The site on cell division protein SepF poses a problem of mixed chemistry. Nonpolar side chains from a helix and neighbouring strands lie among lysines, glutamines and acidic loop residues, so a binder must cover greasy surface while accommodating the polar groups around it. We followed swaps in a nanobody, each round building on the running best. All structures and changes in binding were computed, not measured.

Target sequence: MGIFDVFKGKKSSEDSVEFPEEEKTKERMHIRIESIGGLGDVERVASYVKQGNIILIKVKDLQKNDVGLFQTCLQKMKRLTTQFNWDMVALPEGYVLVTPSFARIERPEE

Starting nanobody: DVQLVESGGGLVQPGGSLRLSCAASESGYFDGMMAWYRQGPGEQRELVAVIYSDGGGSYADSVKGRFTISRDNAKNMVYLLMSNLRPEDTAVYYCNRILDDPWGQGTQVTVSS

Modelled complex:
């Protein structure tokens, strides 16, 4: 069992996958979990979405602390979503999911 | 496809109370996070109250201590109890889920002596 066998991409059918992580991170879409407390955080989250990341935003603390600022942040996010053809949905328990233009959020039945 | 119908508005004197109601055409629509908004003439719609799945609520500073949001899931209704009303509370009030479209027609609240 040598290092050579590990790097040959010998795949496991189980939880013993031996992929080099650094090589895979360049190909992978990232999902980021973020909190926002103000407009500066909205700009930071937007930059992540522009880079191709999916962002799960915890907004419950902002909602509880400052409903007005929460609305301002959401309005800015909604404008950006329209501008860049992103997708955005509010989830239960105070989360918002934002996806870049190549990913669509499939909503539950309504 | 969901129809939102706000009701319970009216003309009231300063210091008075009103209870607004919000009905949705589909059951289960209000199981998540719901909100009341208001819009004065020429102004943007302002978020005034949010109710969470667990029944807790959050409020804009301008209405905190005077307004209470609540929900009756069995009746598929969301309410806004407004007390100690002031002239600056005059607006059309709307309910909706956070980040959702479309909007109902709203219900007019007018606070005037």
């Amino acid at each position: 069992m040598g290092i050579f066998d590990v790097f040959k991409g010998k795949k496991s059918s189980e939880d013993s996958v031996e992929f080099p992580e650094e090589e895979k991170t360049k190909e992978r879409m990232h999902i980021r979990i973020e909190s926002i407390g103000g407009l500066g955080d909205v700009e930071r989250v937007a930059s992540y979405v522009k880079q191709g990341n999916i962002i799960l935003i915890k907004v419950k603390d902002l909602q509880k602390n400052d409903v007005g600022l929460f609305q301002t942040c959401l309005q800015k996010m909604k404008r950006l979503t329209t501008q860049f053809n992103w997708d955005m949905v509010a989830l239960p328990e105070g989360y918002v999911l934002v996806t870049p233009s190549f990913a669509r959020i499939e909503r539950p039945e309504e | 496809d969901v129809q939102l119908v706000e009701s319970g508005g009216g003309l009231v004197q300063p210091g008075g109370s009103l209870r607004l109601s919000c009905a949705a055409s589909e059951s289960g629509y209000f199981d998540g996070m719901m909100a009341w908004y208001r819009q004065g003439p020429g102004e943007q719609r302002e978020l005034v109250a949010v109710i969470y799945s667990d029944g807790g609520g959050s409020y804009a500073d301008s209405v905190k201590g005077r307004f209470t949001i609540s929900r009756d899931n069995a009746k598929n209704m969301v309410y806004l109890l407004m007390s100690n009303l002031r002239p600056e509370d005059t607006a059309v009030y709307y309910c909706n889920r956070i980040l959702d479209d479309p909007w109902g027609q709203g219900t007019q609240v007018t606070v005037s002596s």

Residues are numbered sequentially along each chain, not by an antibody scheme.

## Round 1: E26Y+L99H

Binder Glu26 in CDR1 lay near the like-charged target Glu110, while Leu99 in CDR3 rested against target Leu74, Met88, Ala90 and Val96. Bearing E26Y+L99H, the binder was predicted to bind far less strongly. No reliable binding geometry emerged. Polar histidine may have suited that nonpolar patch poorly, although the swaps were not separated.

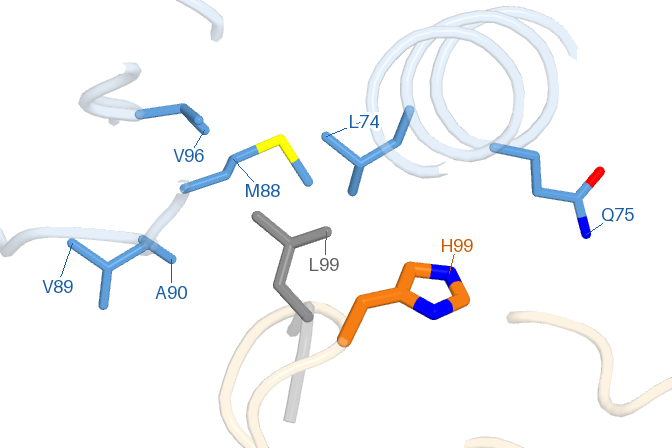
L99H beside target Leu74, Met88, Ala90 and Val96, with the old side chain gray, the new one orange and target residues blue. The close-ups each come from a single predicted structure, whose polar contacts are dashed; the description keeps to bonds found in a majority of the models.

## Round 2: Y59F

Binder Tyr59 in CDR2 only grazed target Val67. The Y59F complex was modelled as about as tight as the running best. Phenylalanine kept the marginal contact, suggesting that the hydroxyl contributed little, and the swap was not retained.

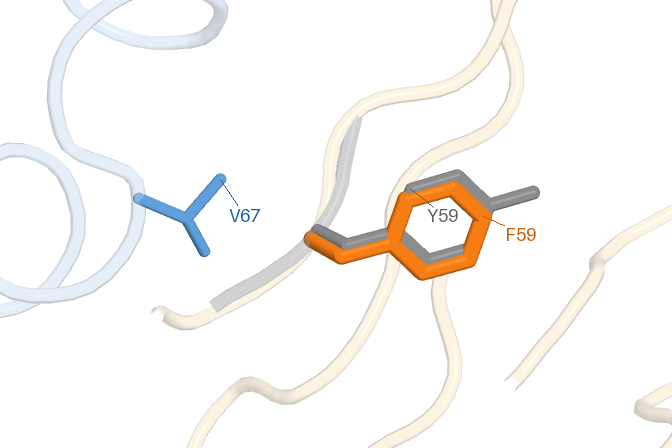
Y59F beside target Val67.

## Round 3: I98L

Binder Ile98 in CDR3 sat against target Phe70 and Ala90. Our model estimated that I98L diminished binding. The variant could not be placed with confidence. Because these side chains share size and nonpolar character, the branching of isoleucine probably mattered.

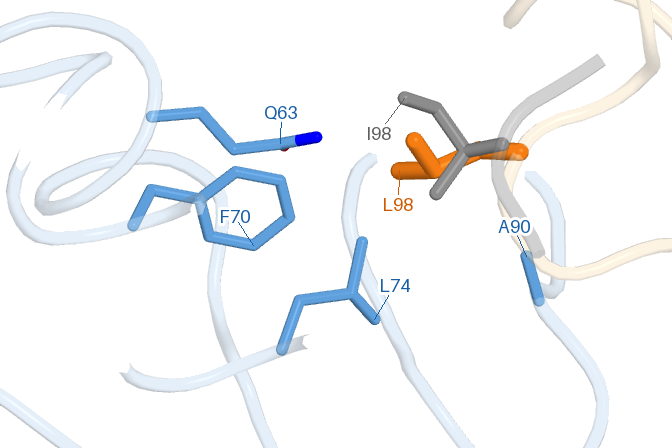
I98L with target Gln63, Phe70, Leu74 and Ala90.

## Round 4: S53H

Binder Ser53 in CDR2 lightly touched target Pro92 and Glu93. S53H left the predicted hold on the target tighter and entered the running best. Histidine made no consistent contact itself, but binder Val50 now met target Gln63, binder Tyr52 met target Gly94, and binder Ser58 hydrogen-bonded to Gln63. The benefit was probably indirect, through a repositioned CDR2.

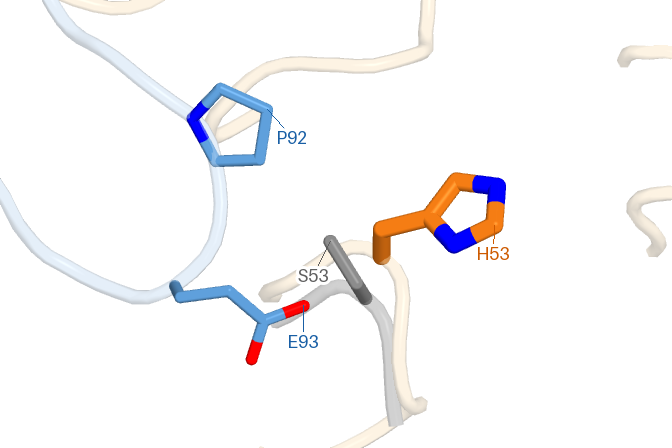
S53H beside target Pro92 and Glu93.

## Round 5: V50Y

Binder Val50 in CDR2 lay against target Gln63. If tested, V50Y would be expected to fall far behind the running best. No dependable complex was obtained, possibly because the aromatic ring needed more room than valine occupied.

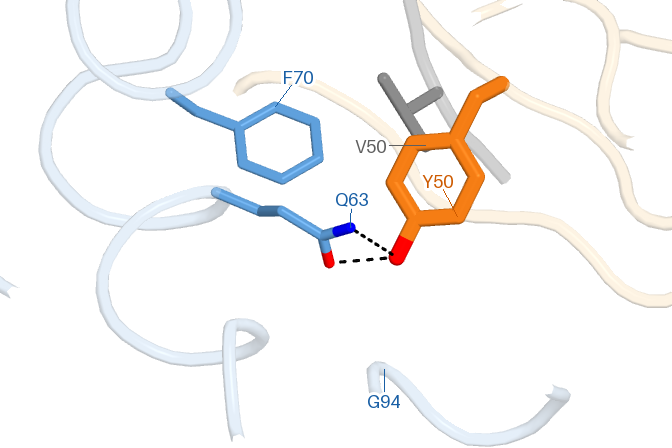
V50Y with target Gln63, Phe70 and Gly94.

## Round 6: D31E+G32N

Binder Asp31 and Gly32 in CDR1 both skimmed target Pro92. With D31E+G32N, the binder was predicted to bind much more weakly. Its placement became uncertain. Losing glycine's backbone freedom may have distorted the loop, but the longer acid could also have contributed.

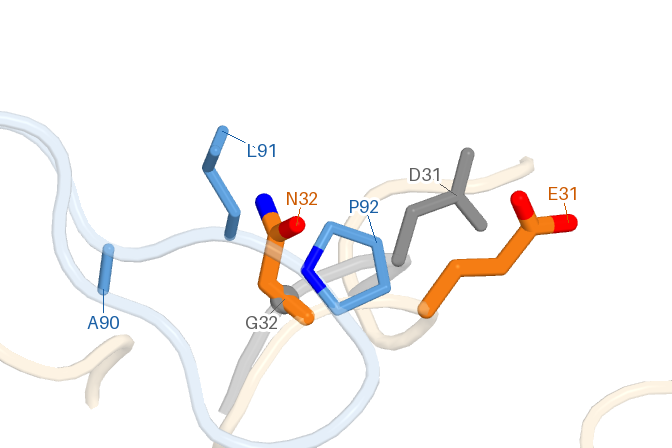
D31E+G32N near target Ala90, Leu91 and Pro92.

## Round 7: D54L

Binder Asp54 in CDR2 made only slight contact with target Lys60, its salt-bridge partner in the starting design. The D54L complex was computed to be far less tight than the running best. It had no well-defined arrangement. An acid plausibly suited the nearby lysine and solvent better than leucine did.

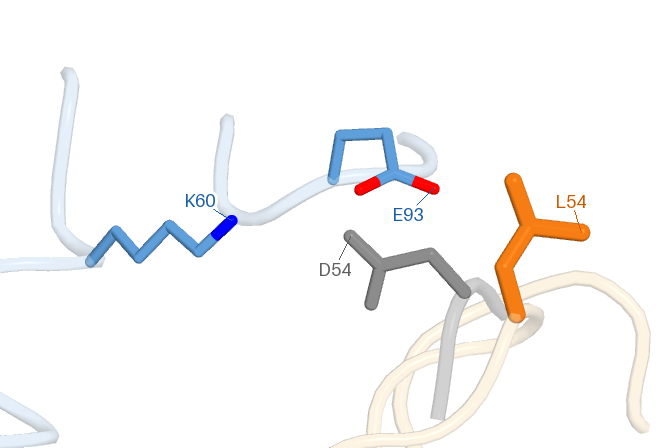
D54L with target Lys60 and Glu93.

## Round 8: V50S+L99F

Binder Val50 contacted target Gln63, and binder Leu99 covered the target patch around Leu74 and Met88. Our model estimated that V50S+L99F sharply diminished binding. No trustworthy pose resulted. Serine may have supplied too little nonpolar surface, or phenylalanine may have fitted the patch poorly.

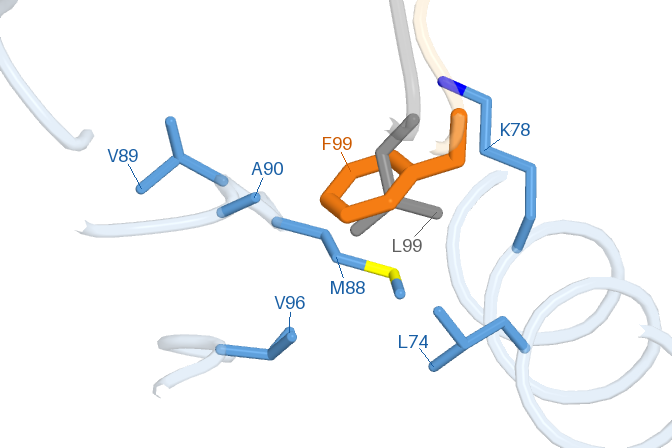
L99F among target Leu74, Lys78, Met88, Val89, Ala90 and Val96.

## Round 9: D31S+S58G

Binder Asp31 grazed target Pro92, while Ser58 in CDR2 touched and hydrogen-bonded to target Gln63. D31S+S58G left the predicted hold about as it was and was not kept. Ser31 remained peripheral, and Gly58 only brushed the target helix. Binder Leu99 gained target Val89 as binder Val50 lost Gln63, so the changes may have offset one another.

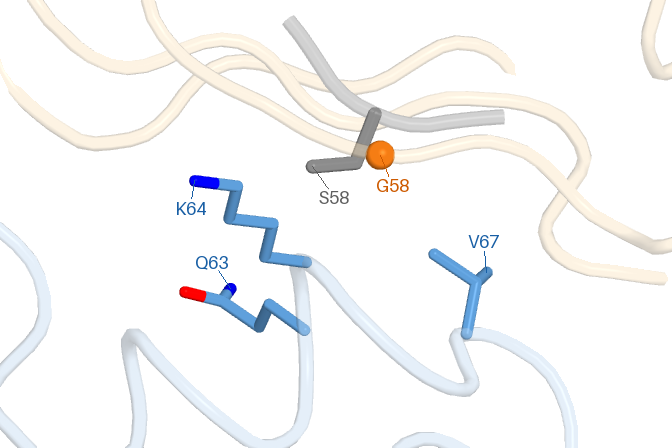
S58G beside target Gln63, Lys64 and Val67.

## Round 10: Y52G+Y59N

Binder Tyr52 in CDR2 lay across target Lys60, Gln63 and Gly94, hydrogen-bonding to Gln63, and binder Tyr59 skimmed target Val67. In a test, Y52G+Y59N would be expected to finish roughly level with the running best, which stayed in place. Both new residues made scant contact. Binder Asp54 gained a salt bridge to target Lys64, and binder Ser58 reached Lys64 and the Gln63 backbone, perhaps compensating for the missing ring.

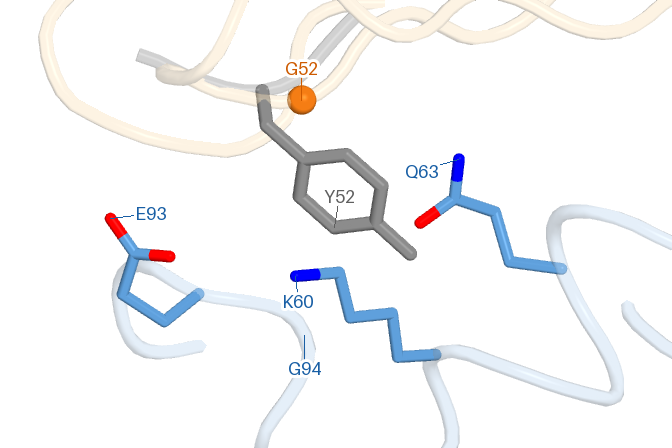
Y52G with target Lys60, Gln63, Glu93 and Gly94.

## Round 11: S58A

Binder Ser58 rested on target Gln63 and hydrogen-bonded to it. Bearing S58A, the binder was predicted to bind more strongly, and the swap joined S53H in the running best. Ala58 nestled against target Gln63 and Lys64. Binder Met33 reached target Leu91, and binder His53 formed a backbone hydrogen bond with target Pro92, although binder Val50, Ile98 and Leu99 each lost some packing. A methyl group probably suited the aliphatic parts of the glutamine and lysine.

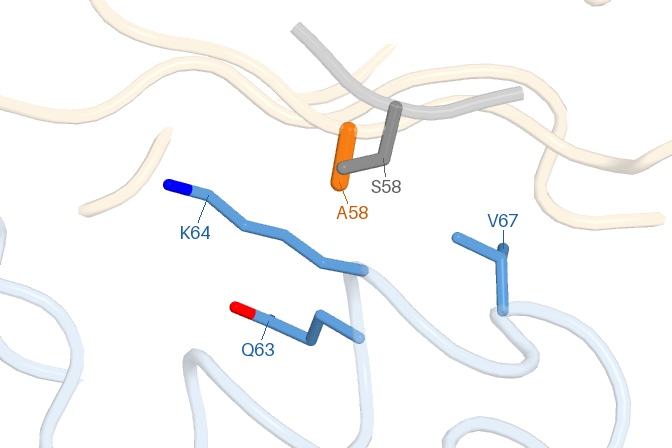
S58A beside target Gln63, Lys64 and Val67.

## Round 12: R97N

Binder Arg97 in CDR3, originally paired with target Glu110, no longer had a persistent target contact. The R97N complex was modelled as less tight than the running best. Asn97 also found no partner, while the binder's His53 backbone bond and its Asp54 salt bridge to target Lys60 disappeared. Asp54 now approached the like-charged target Glu93. Arginine may therefore have supported the binding geometry indirectly.

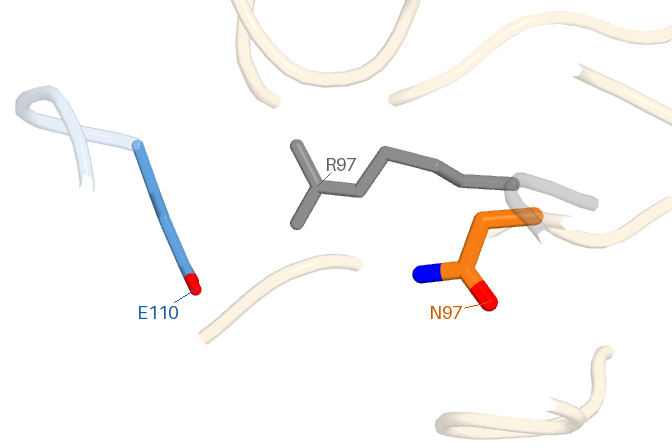
R97N with target Glu110.

## Round 13: V50R

Binder Val50 now only brushed target Gln63. Our model estimated that V50R greatly diminished binding. No convincing complex emerged. Together with the tyrosine and serine variants, this suggested a preference for a compact nonpolar residue, despite little direct contact.

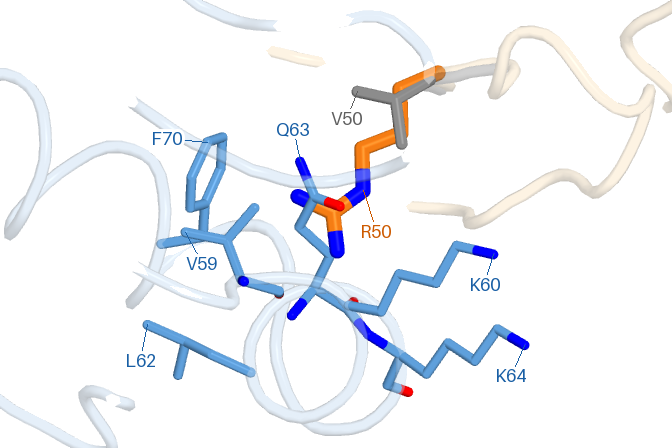
V50R overlaid on the earlier design's pose, near target Val59, Lys60, Gln63 and Phe70.

## Round 14: D31Y+H53S

Binder Asp31 grazed target Pro92, which binder His53 engaged through packing and a backbone hydrogen bond. D31Y+H53S left the predicted hold far tighter, and both swaps were carried forward with Ala58. Tyr31 lay against target Val89, Arg107 and Pro108, while Ser53 preserved the Pro92 interactions. Binder Met33 added contacts with target Gln63 and Pro92 and a backbone hydrogen bond with target Ala90. The ring plausibly anchored CDR1 on additional surface, although neither swap was tried alone in this background.

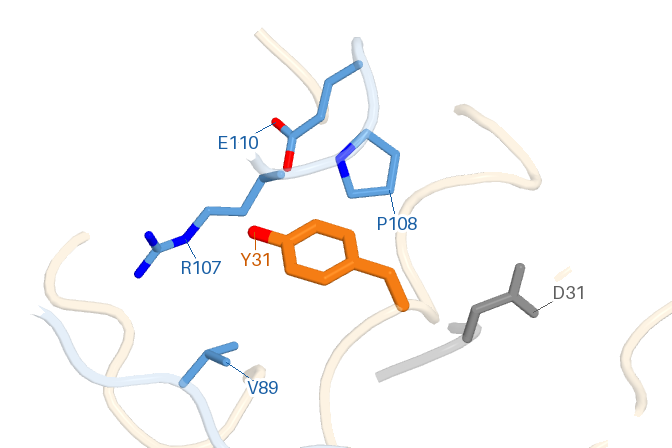
D31Y with target Val89, Arg107, Pro108 and Glu110.

## Round 15: S53R

Binder Ser53 touched target Pro92 and bonded to it backbone to backbone. If tested, S53R would be expected to come out about level with the running best, and it was not adopted. Arginine kept those interactions and formed a salt bridge with target Glu93, but binder Asp54 lost its bridge to target Lys60. One ion pair apparently replaced another.

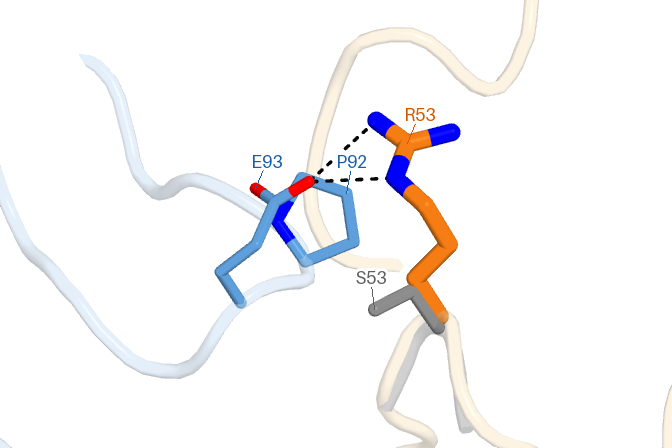
S53R beside target Pro92 and Glu93.

## Round 16: A58I+D101T

Binder Ala58 met target Gln63 and Lys64, and Asp101 in CDR3 formed a salt bridge with target Lys78. Carrying A58I+D101T, the binder was predicted to bind far less strongly. Ile58 kept the same neighbours, but Thr101 scarcely reached Lys78. Binder Tyr31 lost target Arg107, and binder Met33 lost Gln63 and its backbone bond. The missing charge, the added bulk or both could have been responsible.

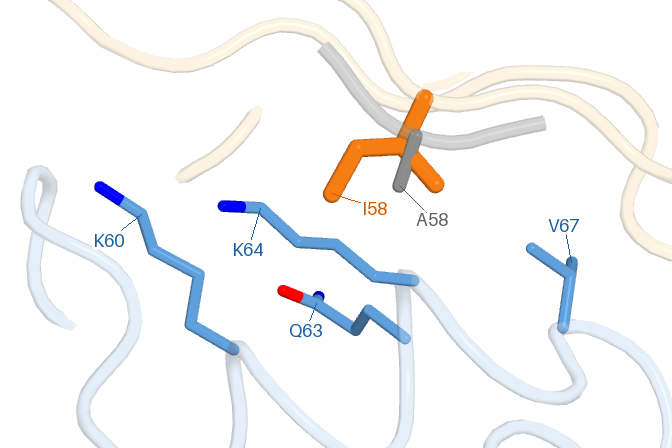
A58I with target Lys60, Gln63, Lys64 and Val67.

## Round 17: Y52N

Binder Tyr52 spanned target Lys60, Gln63, Lys64 and Gly94. The Y52N complex was computed to be much looser than the running best. Asparagine retained only the Lys60 contact and the hydrogen bond to Gln63, and CDR1 suffered the same losses as in round 16. The ring seemed important in this background, although its removal alongside Y59N had been tolerated in an earlier one.

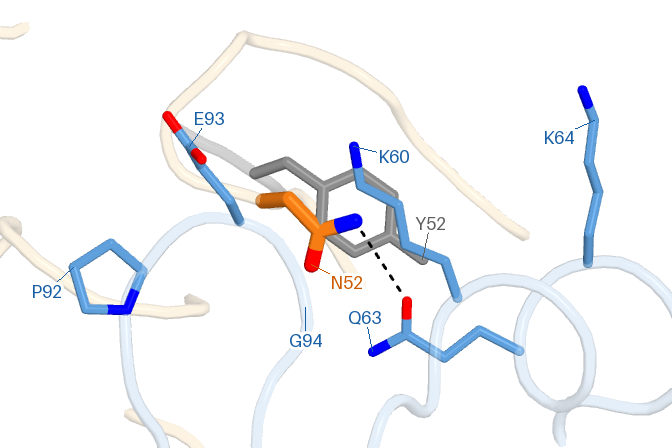
Y52N among target Lys60, Gln63, Lys64 and Gly94.

## Round 18: L99R

Binder Leu99 sat against target Leu74, Lys78, Met88 and Val89. Our model estimated that L99R severely diminished binding. The variant had no reliable placement. A positive charge was probably unwelcome on nonpolar surface beside a lysine.

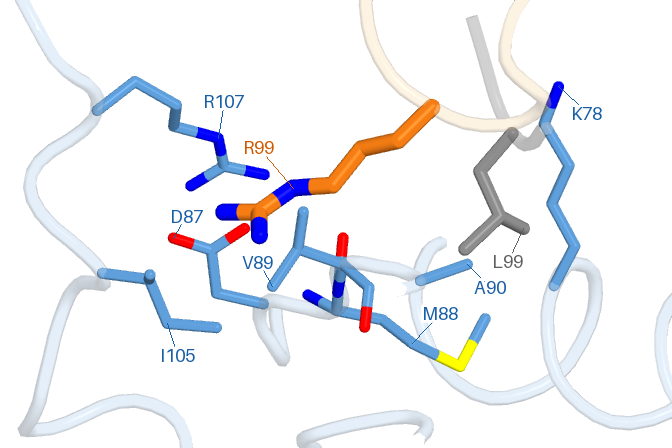
L99R overlaid on the earlier design's pose, near target Lys78, Met88, Val89 and Arg107.

## Round 19: Y31L+S53H

Binder Tyr31 covered target Val89, Arg107 and Pro108, while binder Ser53 engaged target Pro92. Y31L+S53H left the predicted hold looser. His53 preserved the Pro92 interactions, but Leu31 only grazed that proline, and binder Met33 lost its gains from round 14. Since histidine had been favorable earlier, removal of the tyrosine was the likelier cause.

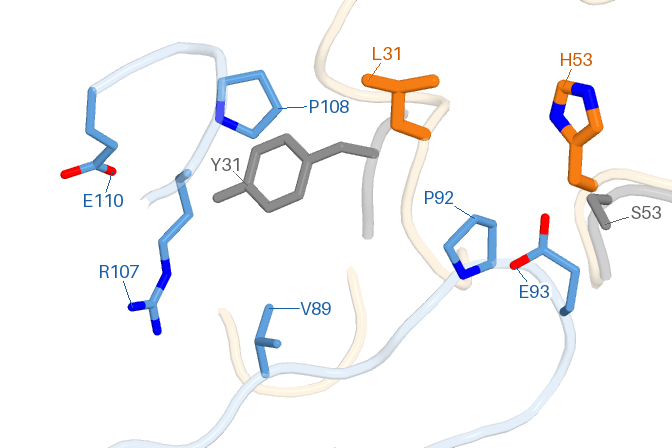
Y31L+S53H with target Val89, Pro92, Glu93, Arg107 and Pro108.

## What the target favors

The best design came from round 14. It differed from the start by D31Y+S58A and was predicted to bind far more strongly, with a confidently modelled interface.

Final nanobody: DVQLVESGGGLVQPGGSLRLSCAASESGYFYGMMAWYRQGPGEQRELVAVIYSDGGGAYADSVKGRFTISRDNAKNMVYLLMSNLRPEDTAVYYCNRILDDPWGQGTQVTVSS

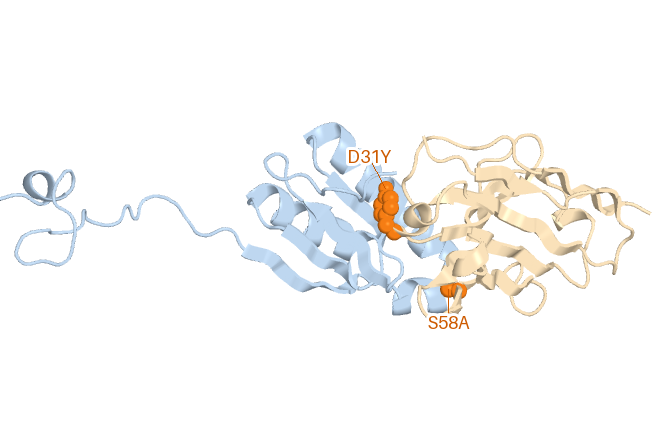
The final complex, with the target pale blue, the binder pale orange and the D31Y+S58A side chains as orange spheres.

The predictions favored a nonpolar centre, with binder Leu99 on target Leu74, Met88 and Val89, binder Ile98 on target Ala90, and the untested framework Leu47 on target Val67, Phe70 and Gln71. Around it, they favored binder tyrosines at 31, reaching target Val89, Arg107 and Pro108, and at 52, lying with a small Ala58 against target Gln63 and Lys64. Binder Met33 and Ser53 supplied backbone hydrogen bonds to target Ala90 and Pro92, and position 53 accepted several side chains. Acids at binder positions 54 and 101 complemented target Lys60 and Lys78.

The predictions argued against bulky residues at binder position 50, positive charge at 99, altered branching at 98, and the replacements tried for Asp54 and Arg97. Paired swaps also cautioned, less conclusively, against rings at 99, serine at 50, enlarging Gly32 or Ala58, and removing the charge at 101.